A binder for this bacterial MarR family transcriptional regulator has to cover a chemically mixed surface. Aromatic rings and methionines lie among small hydroxyl groups and charges of both signs, spread over helices and loops. The problem is to bury the greasy parts while giving the polar ones acceptable neighbors.

The target sequence is: MKFAECENHKDSTGLLFWQTYMLWHREVKQALQPYDLTHTQFVILAVVEELSEQGERITQKKISDFSMIDAMTVSSTVRLLEKKGLVRRSPHEADMRANSILNTEEGRNRLKQAMGDVEGVDRSFFFEHDEENARLRTMLSRLLCRSC

The starting design, a 94-residue minibinder with three helices, is: SPSPFEIFFRWLSGDPAERRRLVRQARRENRKLRRRQRRLARKFLRAAARAKRSGGAGSRELRRAARELERFLDRNFFDLVILFQFLRAARRAQ

All structures and outcomes here are computed predictions, and none has been confirmed by experiment. Each step makes one or more replacements in the binder and is compared with the template, the best design up to that point.

## Step 1: Methionine in the first helix

What does Glu6Met do? The calculation has no real preference. Neither side chain keeps steady contact with the target, so the charge probably matters little here. Binder Leu69 picks up packing against target Ser76, to no clear benefit, and the template stays.

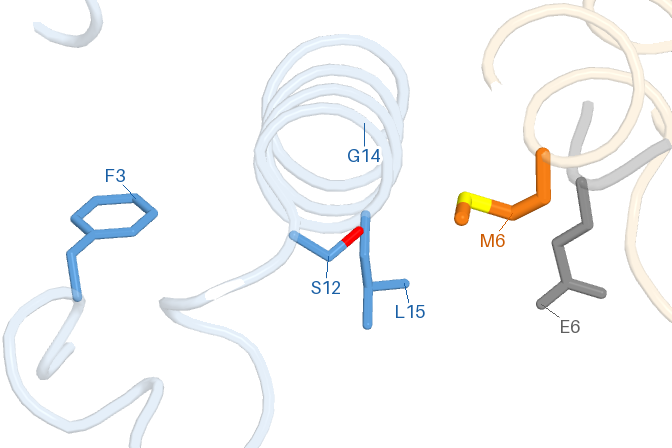
Glu6Met near target Phe3, Ser12, Gly14 and Leu15, with the old side chain gray, the new one orange and target residues blue. Each close-up shows one of several predicted models, with close polar atoms joined by dashes; only those that persist from model to model count as bonds in the text.

## Step 2: Arginine to glutamine

How does Arg34Gln, in the second helix, fare? By the model, it is about as likely to bind. The arginine forms a salt bridge with target Asp70 and a hydrogen bond to Thr73, while glutamine only grazes Asp70 and Met72. New contacts from binder Gln37, Leu69 and Leu73 to target Ser76 may compensate. The template is unchanged.

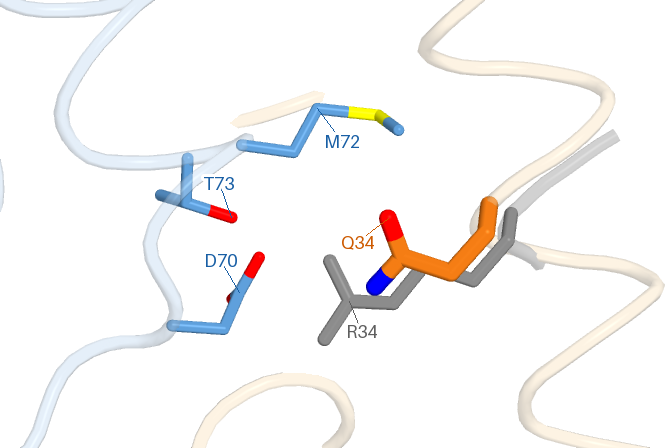
Arg34Gln beside target Asp70, Met72 and Thr73.

## Step 3: A change in each helix

What comes of Phe9Met, Phe44Leu and Ala66Pro together? The calculation disfavors them, and they are dropped. Binder Phe44 spreads across target Arg79, Leu80 and Lys83, but leucine reaches only Arg79. Met9 loosens the contact with target Gly14. Pro66 still meets target Lys83, though proline lacks the backbone NH that a helix needs. Any of these could contribute.

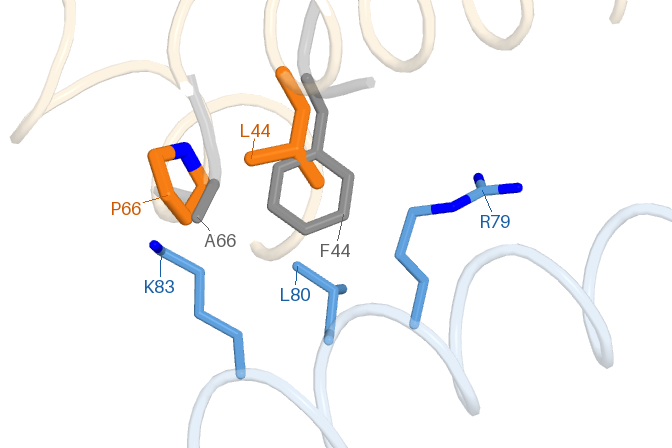
Phe44Leu and Ala66Pro with target Arg79, Leu80 and Lys83.

## Step 4: Glutamate, proline and glycine

And Gln37Glu with Leu73Pro and Asp74Gly? This variant is far less likely to bind, by the model, which cannot place it reliably. In the template, which stays, Gln37 rests on target Met72 and hydrogen bonds to Thr73, while binder Asp74 pairs with target Lys29. Removing that acid and putting proline next to glycine may cost both a salt bridge and the shape of the third helix.

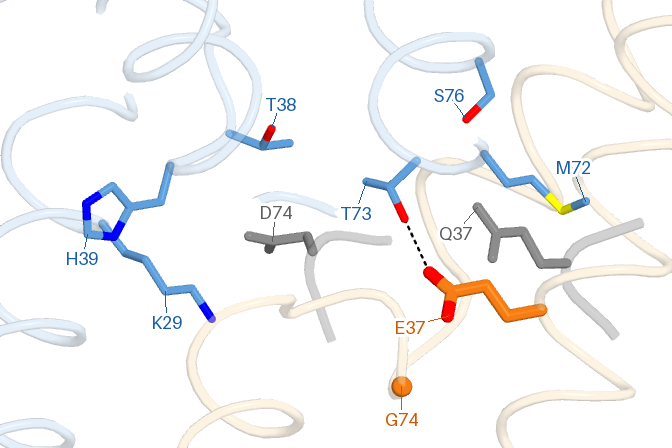
Gln37Glu and Asp74Gly with target Lys29, Thr38, Met72 and Thr73.

## Step 5: Along the third helix

How do Leu69Phe, Asp74Asn and Phe84Val do? They are strongly disfavored by the calculation and discarded, with no trustworthy pose to inspect. Asparagine cannot form Asp74's salt bridge to target Lys29. Valine offers less surface than the ring lying on target Met68, Ile69 and Asp70, and Phe69 could crowd target Leu80. Their effects cannot be separated.

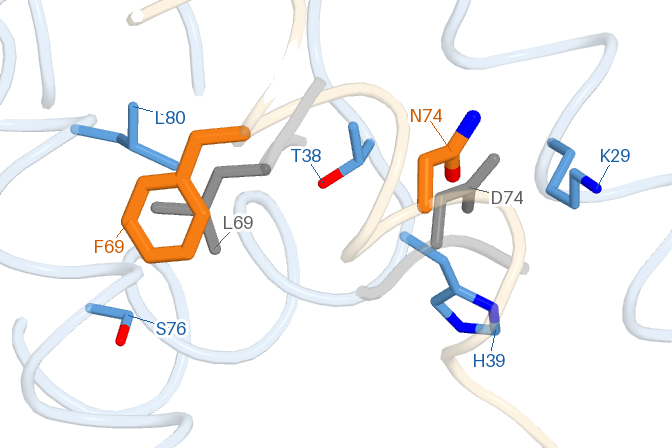
Asp74Asn and Leu69Phe with target Lys29, Thr38, Ser76 and Leu80.

## Step 6: Rearranging charges

What about Glu18Thr, Arg34Glu and Glu70Met? The model makes binding much less likely and finds no convincing arrangement, so the template stands. Binder Glu18 has no lasting target contact to lose. The likelier trouble is that Glu34 would bring an acid toward target Asp70, while methionine cannot reproduce binder Glu70's hydrogen bond to target Gln41 or its salt bridge with Lys84.

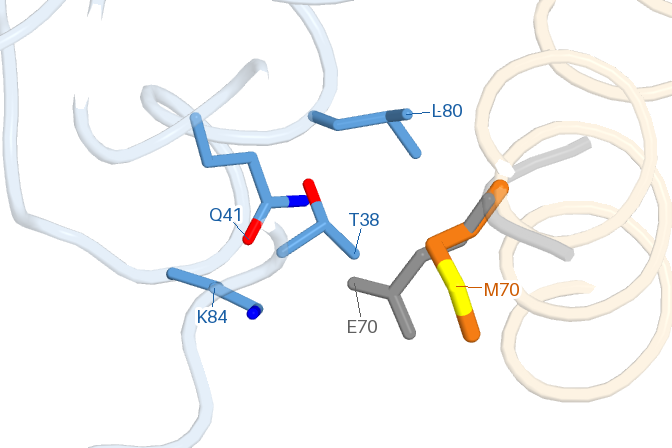
Glu70Met among target Thr38, Gln41, Leu80 and Lys84.

## Step 7: A ring becomes a chain

What happens with Phe5Met? It is neither favored nor disfavored by the calculation, and is not adopted. Methionine lies against target Trp18 as the phenylalanine does, suggesting that this first-helix position can work with a nonpolar side chain that is not aromatic.

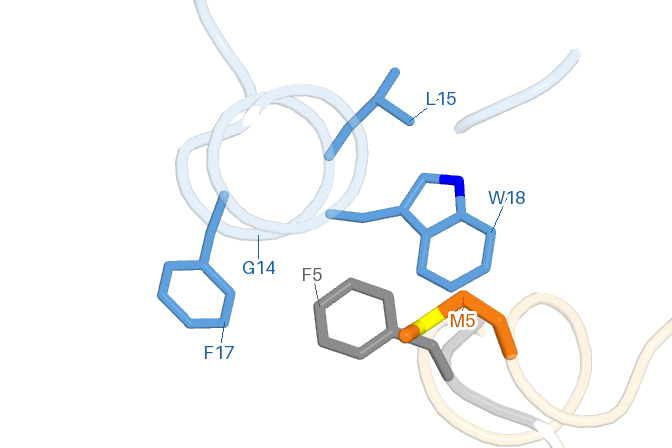
Phe5Met near target Gly14, Leu15, Phe17 and Trp18.

## Step 8: Alanine at position 70

How does Glu70Ala fare alone? It is less likely to bind, by the model, and is set aside. The glutamate packs against target Thr38, hydrogen bonds to Gln41 and pairs with Lys84, whereas alanine only brushes the surface. Those interactions apparently outweigh the glutamate's closeness to the like charge of target Asp36.

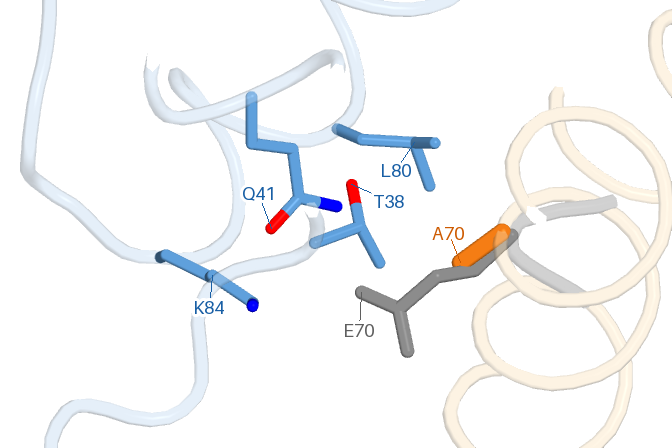
Glu70Ala among target Thr38, Gln41, Leu80 and Lys84.

## Step 9: Alanine at position 77

And Phe77Ala? The calculation favors it, and it becomes the template. The third-helix ring sits against target His25, Thr40 and Ile69, while alanine scarcely reaches Thr40. Binder Leu73 now settles on target Ser76. The contacts alone do not explain the gain, but perhaps the ring is too bulky for the helix to seat comfortably.

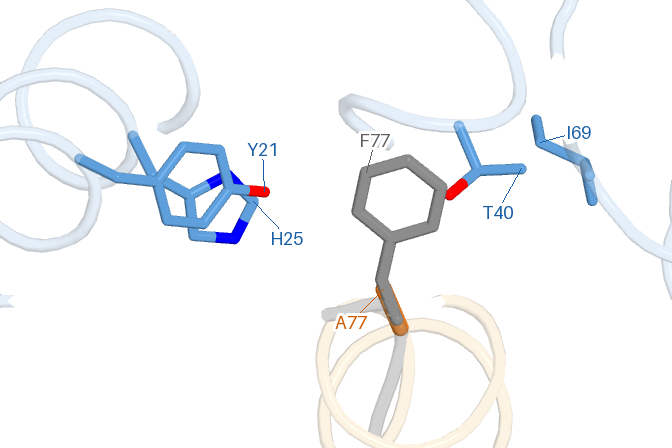
Phe77Ala with target Tyr21, His25, Thr40 and Ile69.

## Step 10: Glutamate, tyrosine and isoleucine

What follows from Arg34Glu, Leu69Tyr and Leu73Ile? Binding becomes far less likely, by the model, so none is kept. Glu34 loses the arginine's hold on target Asp70 and Thr73, plausibly through repulsion. Tyr69 adds a hydrogen bond to target Ser76, and Ile73 moves from Ser76 to target Thr40 and Thr73. The whole binder shifts, so these new contacts may reflect a poorer fit.

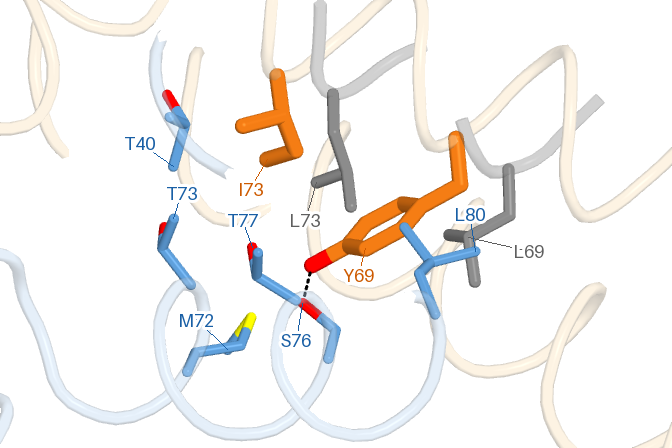
Leu69Tyr and Leu73Ile with target Thr40, Thr73, Ser76 and Leu80.

## Step 11: Positions 44, 45 and 66

How do Phe44Leu, Leu45Asn and Ala66Ile compare? The set is disfavored by the calculation and left behind. Asn45 trades packing on target Arg79 for a hydrogen bond. Ile66 still touches target Lys83, but binder Leu44 and Leu62 no longer do. As in step 3, leucine covers less than the Phe44 ring, a shared suspect that neither step isolates.

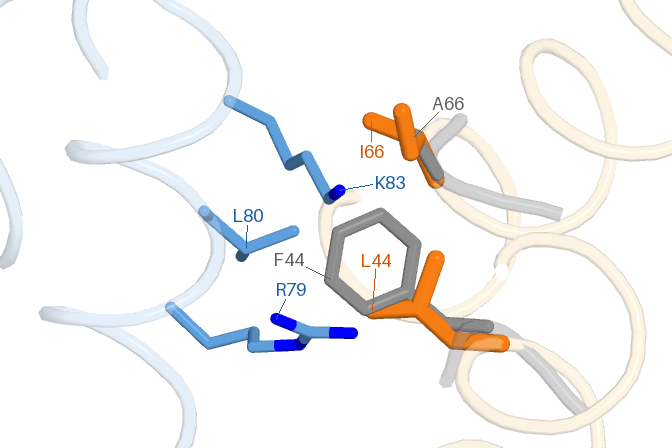
Phe44Leu and Ala66Ile with target Arg79, Leu80 and Lys83.

## Step 12: Arginine, tyrosine and glutamate

What do Leu69Arg, Phe84Tyr and Gln85Glu bring? The calculation disfavors them heavily and leaves the pose uncertain, so the template holds. Arg69 would put a charge where leucine meets target Leu80. Binder Gln85 hydrogen bonds to the backbone of target Met68, and if its amide is the donor, glutamate cannot substitute. Tyrosine's part is unclear.

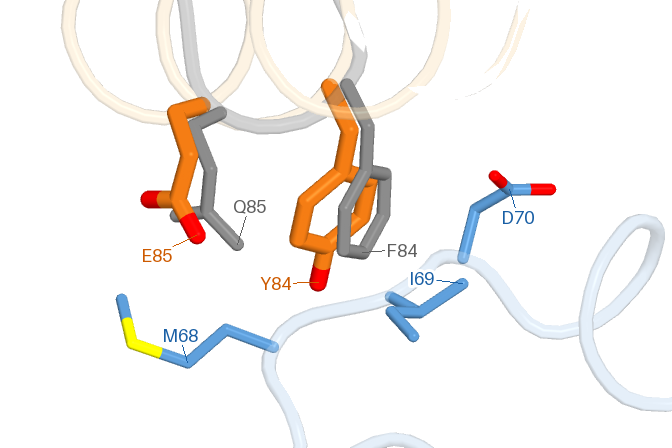
Gln85Glu and Phe84Tyr, laid onto the template's pose, with target Met68, Ile69 and Asp70.

## Step 13: Glutamate at position 80

What does Leu80Glu do in the third helix? By the model, it is much less likely to bind, and it is rejected. The leucine only skims target Asp70 and Thr73. Glutamate gains a hydrogen bond to Thr73 but brings its charge close to Asp70, and repulsion probably adds to the cost. Packing by binder Phe9, Arg34 and Gln85 also slips.

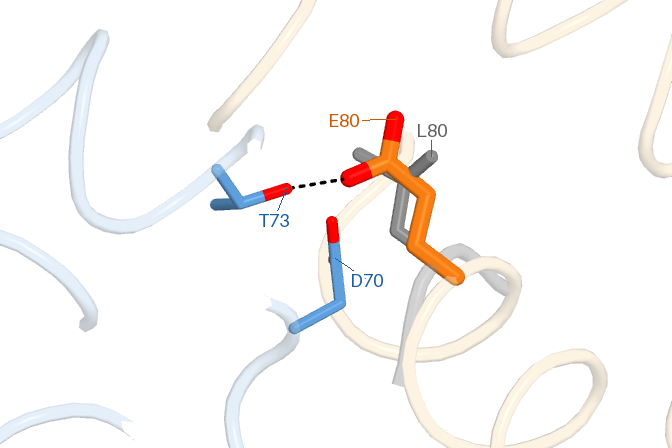
Leu80Glu beside target Asp70 and Thr73.

## Step 14: A larger ring

How about Phe5Trp? The modelled chance of binding hardly moves, and the template stays. Tryptophan keeps the contacts with target Gly14 and Trp18 and extends to Phe3. Together with step 7, this suggests room for various large nonpolar residues, with no reward for extra reach.

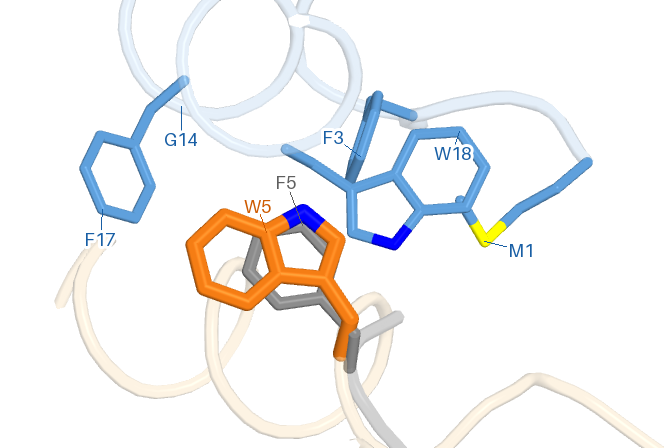
Phe5Trp with target Phe3, Gly14, Phe17 and Trp18.

## Step 15: Positions 34, 62 and 84

What is the result of Arg34Gln, Leu62Glu and Phe84Tyr? The calculation rates it level with the template, which remains. Gln34 hydrogen bonds to target Asp70 in place of the salt bridge, while Glu62 keeps its packing on target Lys83 and adds a salt bridge there. Tyr84 covers the same target loop as phenylalanine. Each may be harmless, or gains and losses may cancel.

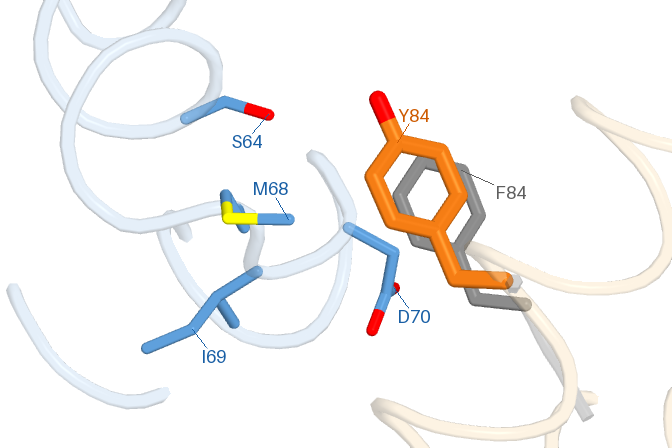
Phe84Tyr with target Ser64, Met68, Ile69 and Asp70.

## Step 16: Lysine, proline and isoleucine

And Leu69Lys, Glu70Pro and Leu80Ile? They are sharply disfavored by the calculation, yield no dependable pose and go no further. Proline removes the glutamate that proves useful in step 8 and may bend the helix. Lys69 would set a charge against target Leu80. The effect of binder Ile80, near target Asp70 and Thr73, is hidden among these.

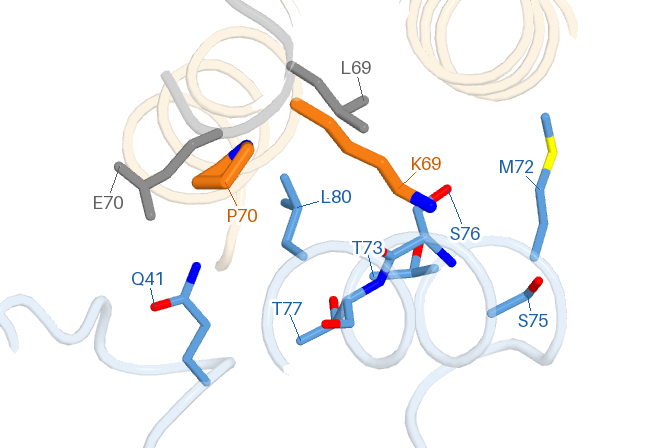
Glu70Pro and Leu69Lys, laid onto the template's pose, with target Gln41, Ser76, Thr77 and Leu80.

## Step 17: Threonine at position 80

How does Leu80Thr fare? It is less likely to bind, by the model, and leucine stays. Threonine touches target Asp70 and Thr73 just as lightly, yet binder Arg34 and Gln85 lose their packing on target Asp70 and Met68, as in step 13. Charge therefore seems only part of the story here, and leucine may help support the helix or its neighbors.

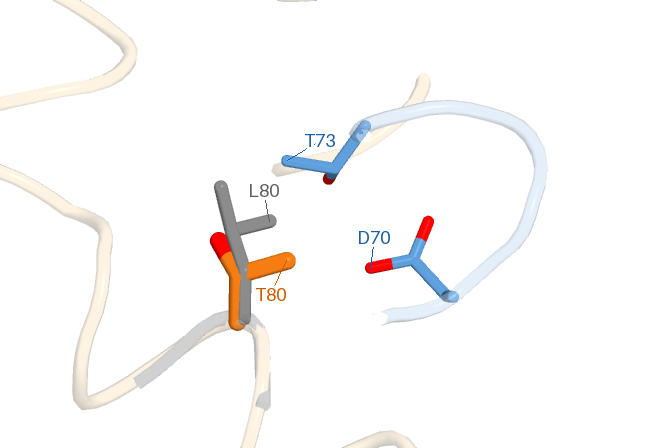
Leu80Thr beside target Asp70 and Thr73.

## Step 18: Positions 45, 84 and 85

What do Leu45Glu, Phe84Tyr and Gln85Asn give? The combination is favored by the calculation and becomes the template. Glu45 keeps leucine's packing against target Arg79 and adds a salt bridge. Tyr84 preserves the ring's contacts, and the shorter Asn85 still hydrogen bonds to the backbone of target Met68. The new charge pair is an appealing explanation, but it is never tested alone.

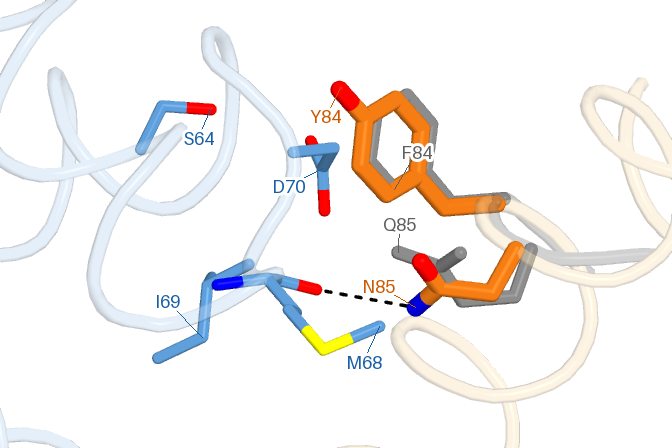
Phe84Tyr and Gln85Asn with target Ser64, Met68, Ile69 and Asp70.

## The resulting design

The best design overall carries Leu45Glu, Phe77Ala, Phe84Tyr and Gln85Asn. By the model, it is far more likely to bind than the starting design, and its interface is predicted with confidence.

Its sequence is: SPSPFEIFFRWLSGDPAERRRLVRQARRENRKLRRRQRRLARKFERAAARAKRSGGAGSRELRRAARELERFLDRNAFDLVILYNFLRAARRAQ

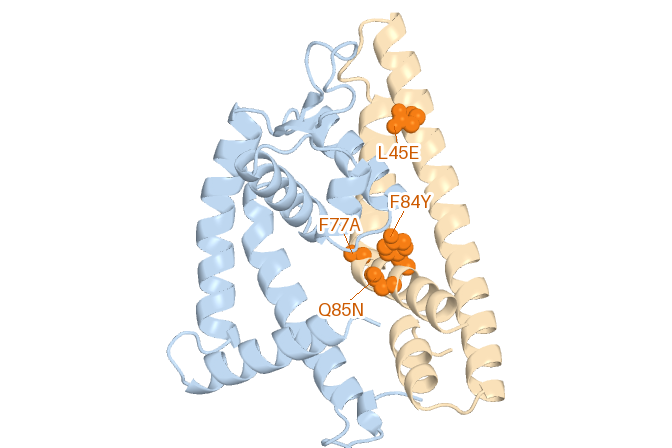
The final complex, with the target pale blue, the binder pale orange and side chains that differ from the start as orange spheres.

## What this target wants

The predictions favor nonpolar patches combined with well-matched charges. Binder Phe5 and Phe78 cover target Trp18, with methionine or tryptophan also accepted at position 5. Phe44 spans target Arg79, Leu80 and Lys83, binder Leu69 meets target Leu80, and an aromatic ring at 84 covers the target loop from Met68 to Asp70. Binder position 77 does better with alanine than phenylalanine, and position 80 prefers leucine to threonine or glutamate.

Among polar groups, the clearest case is binder Glu70, facing target Gln41 and Lys84. The favored design also pairs Asp74 with target Lys29 and Glu45 with target Arg79, and sets amides at 37 and 85 against target Thr73 and the Met68 backbone, though none of these is tested singly. Binder position 34 accepts arginine or glutamine.

Above all, the calculations argue against an acid near target Asp70, directly for binder position 80 and in combinations for position 34. Prolines in the third helix, a charge or ring at binder position 69, and leucine at 44 appear only in disfavored combinations, so they are best avoided, even though their individual costs are unknown.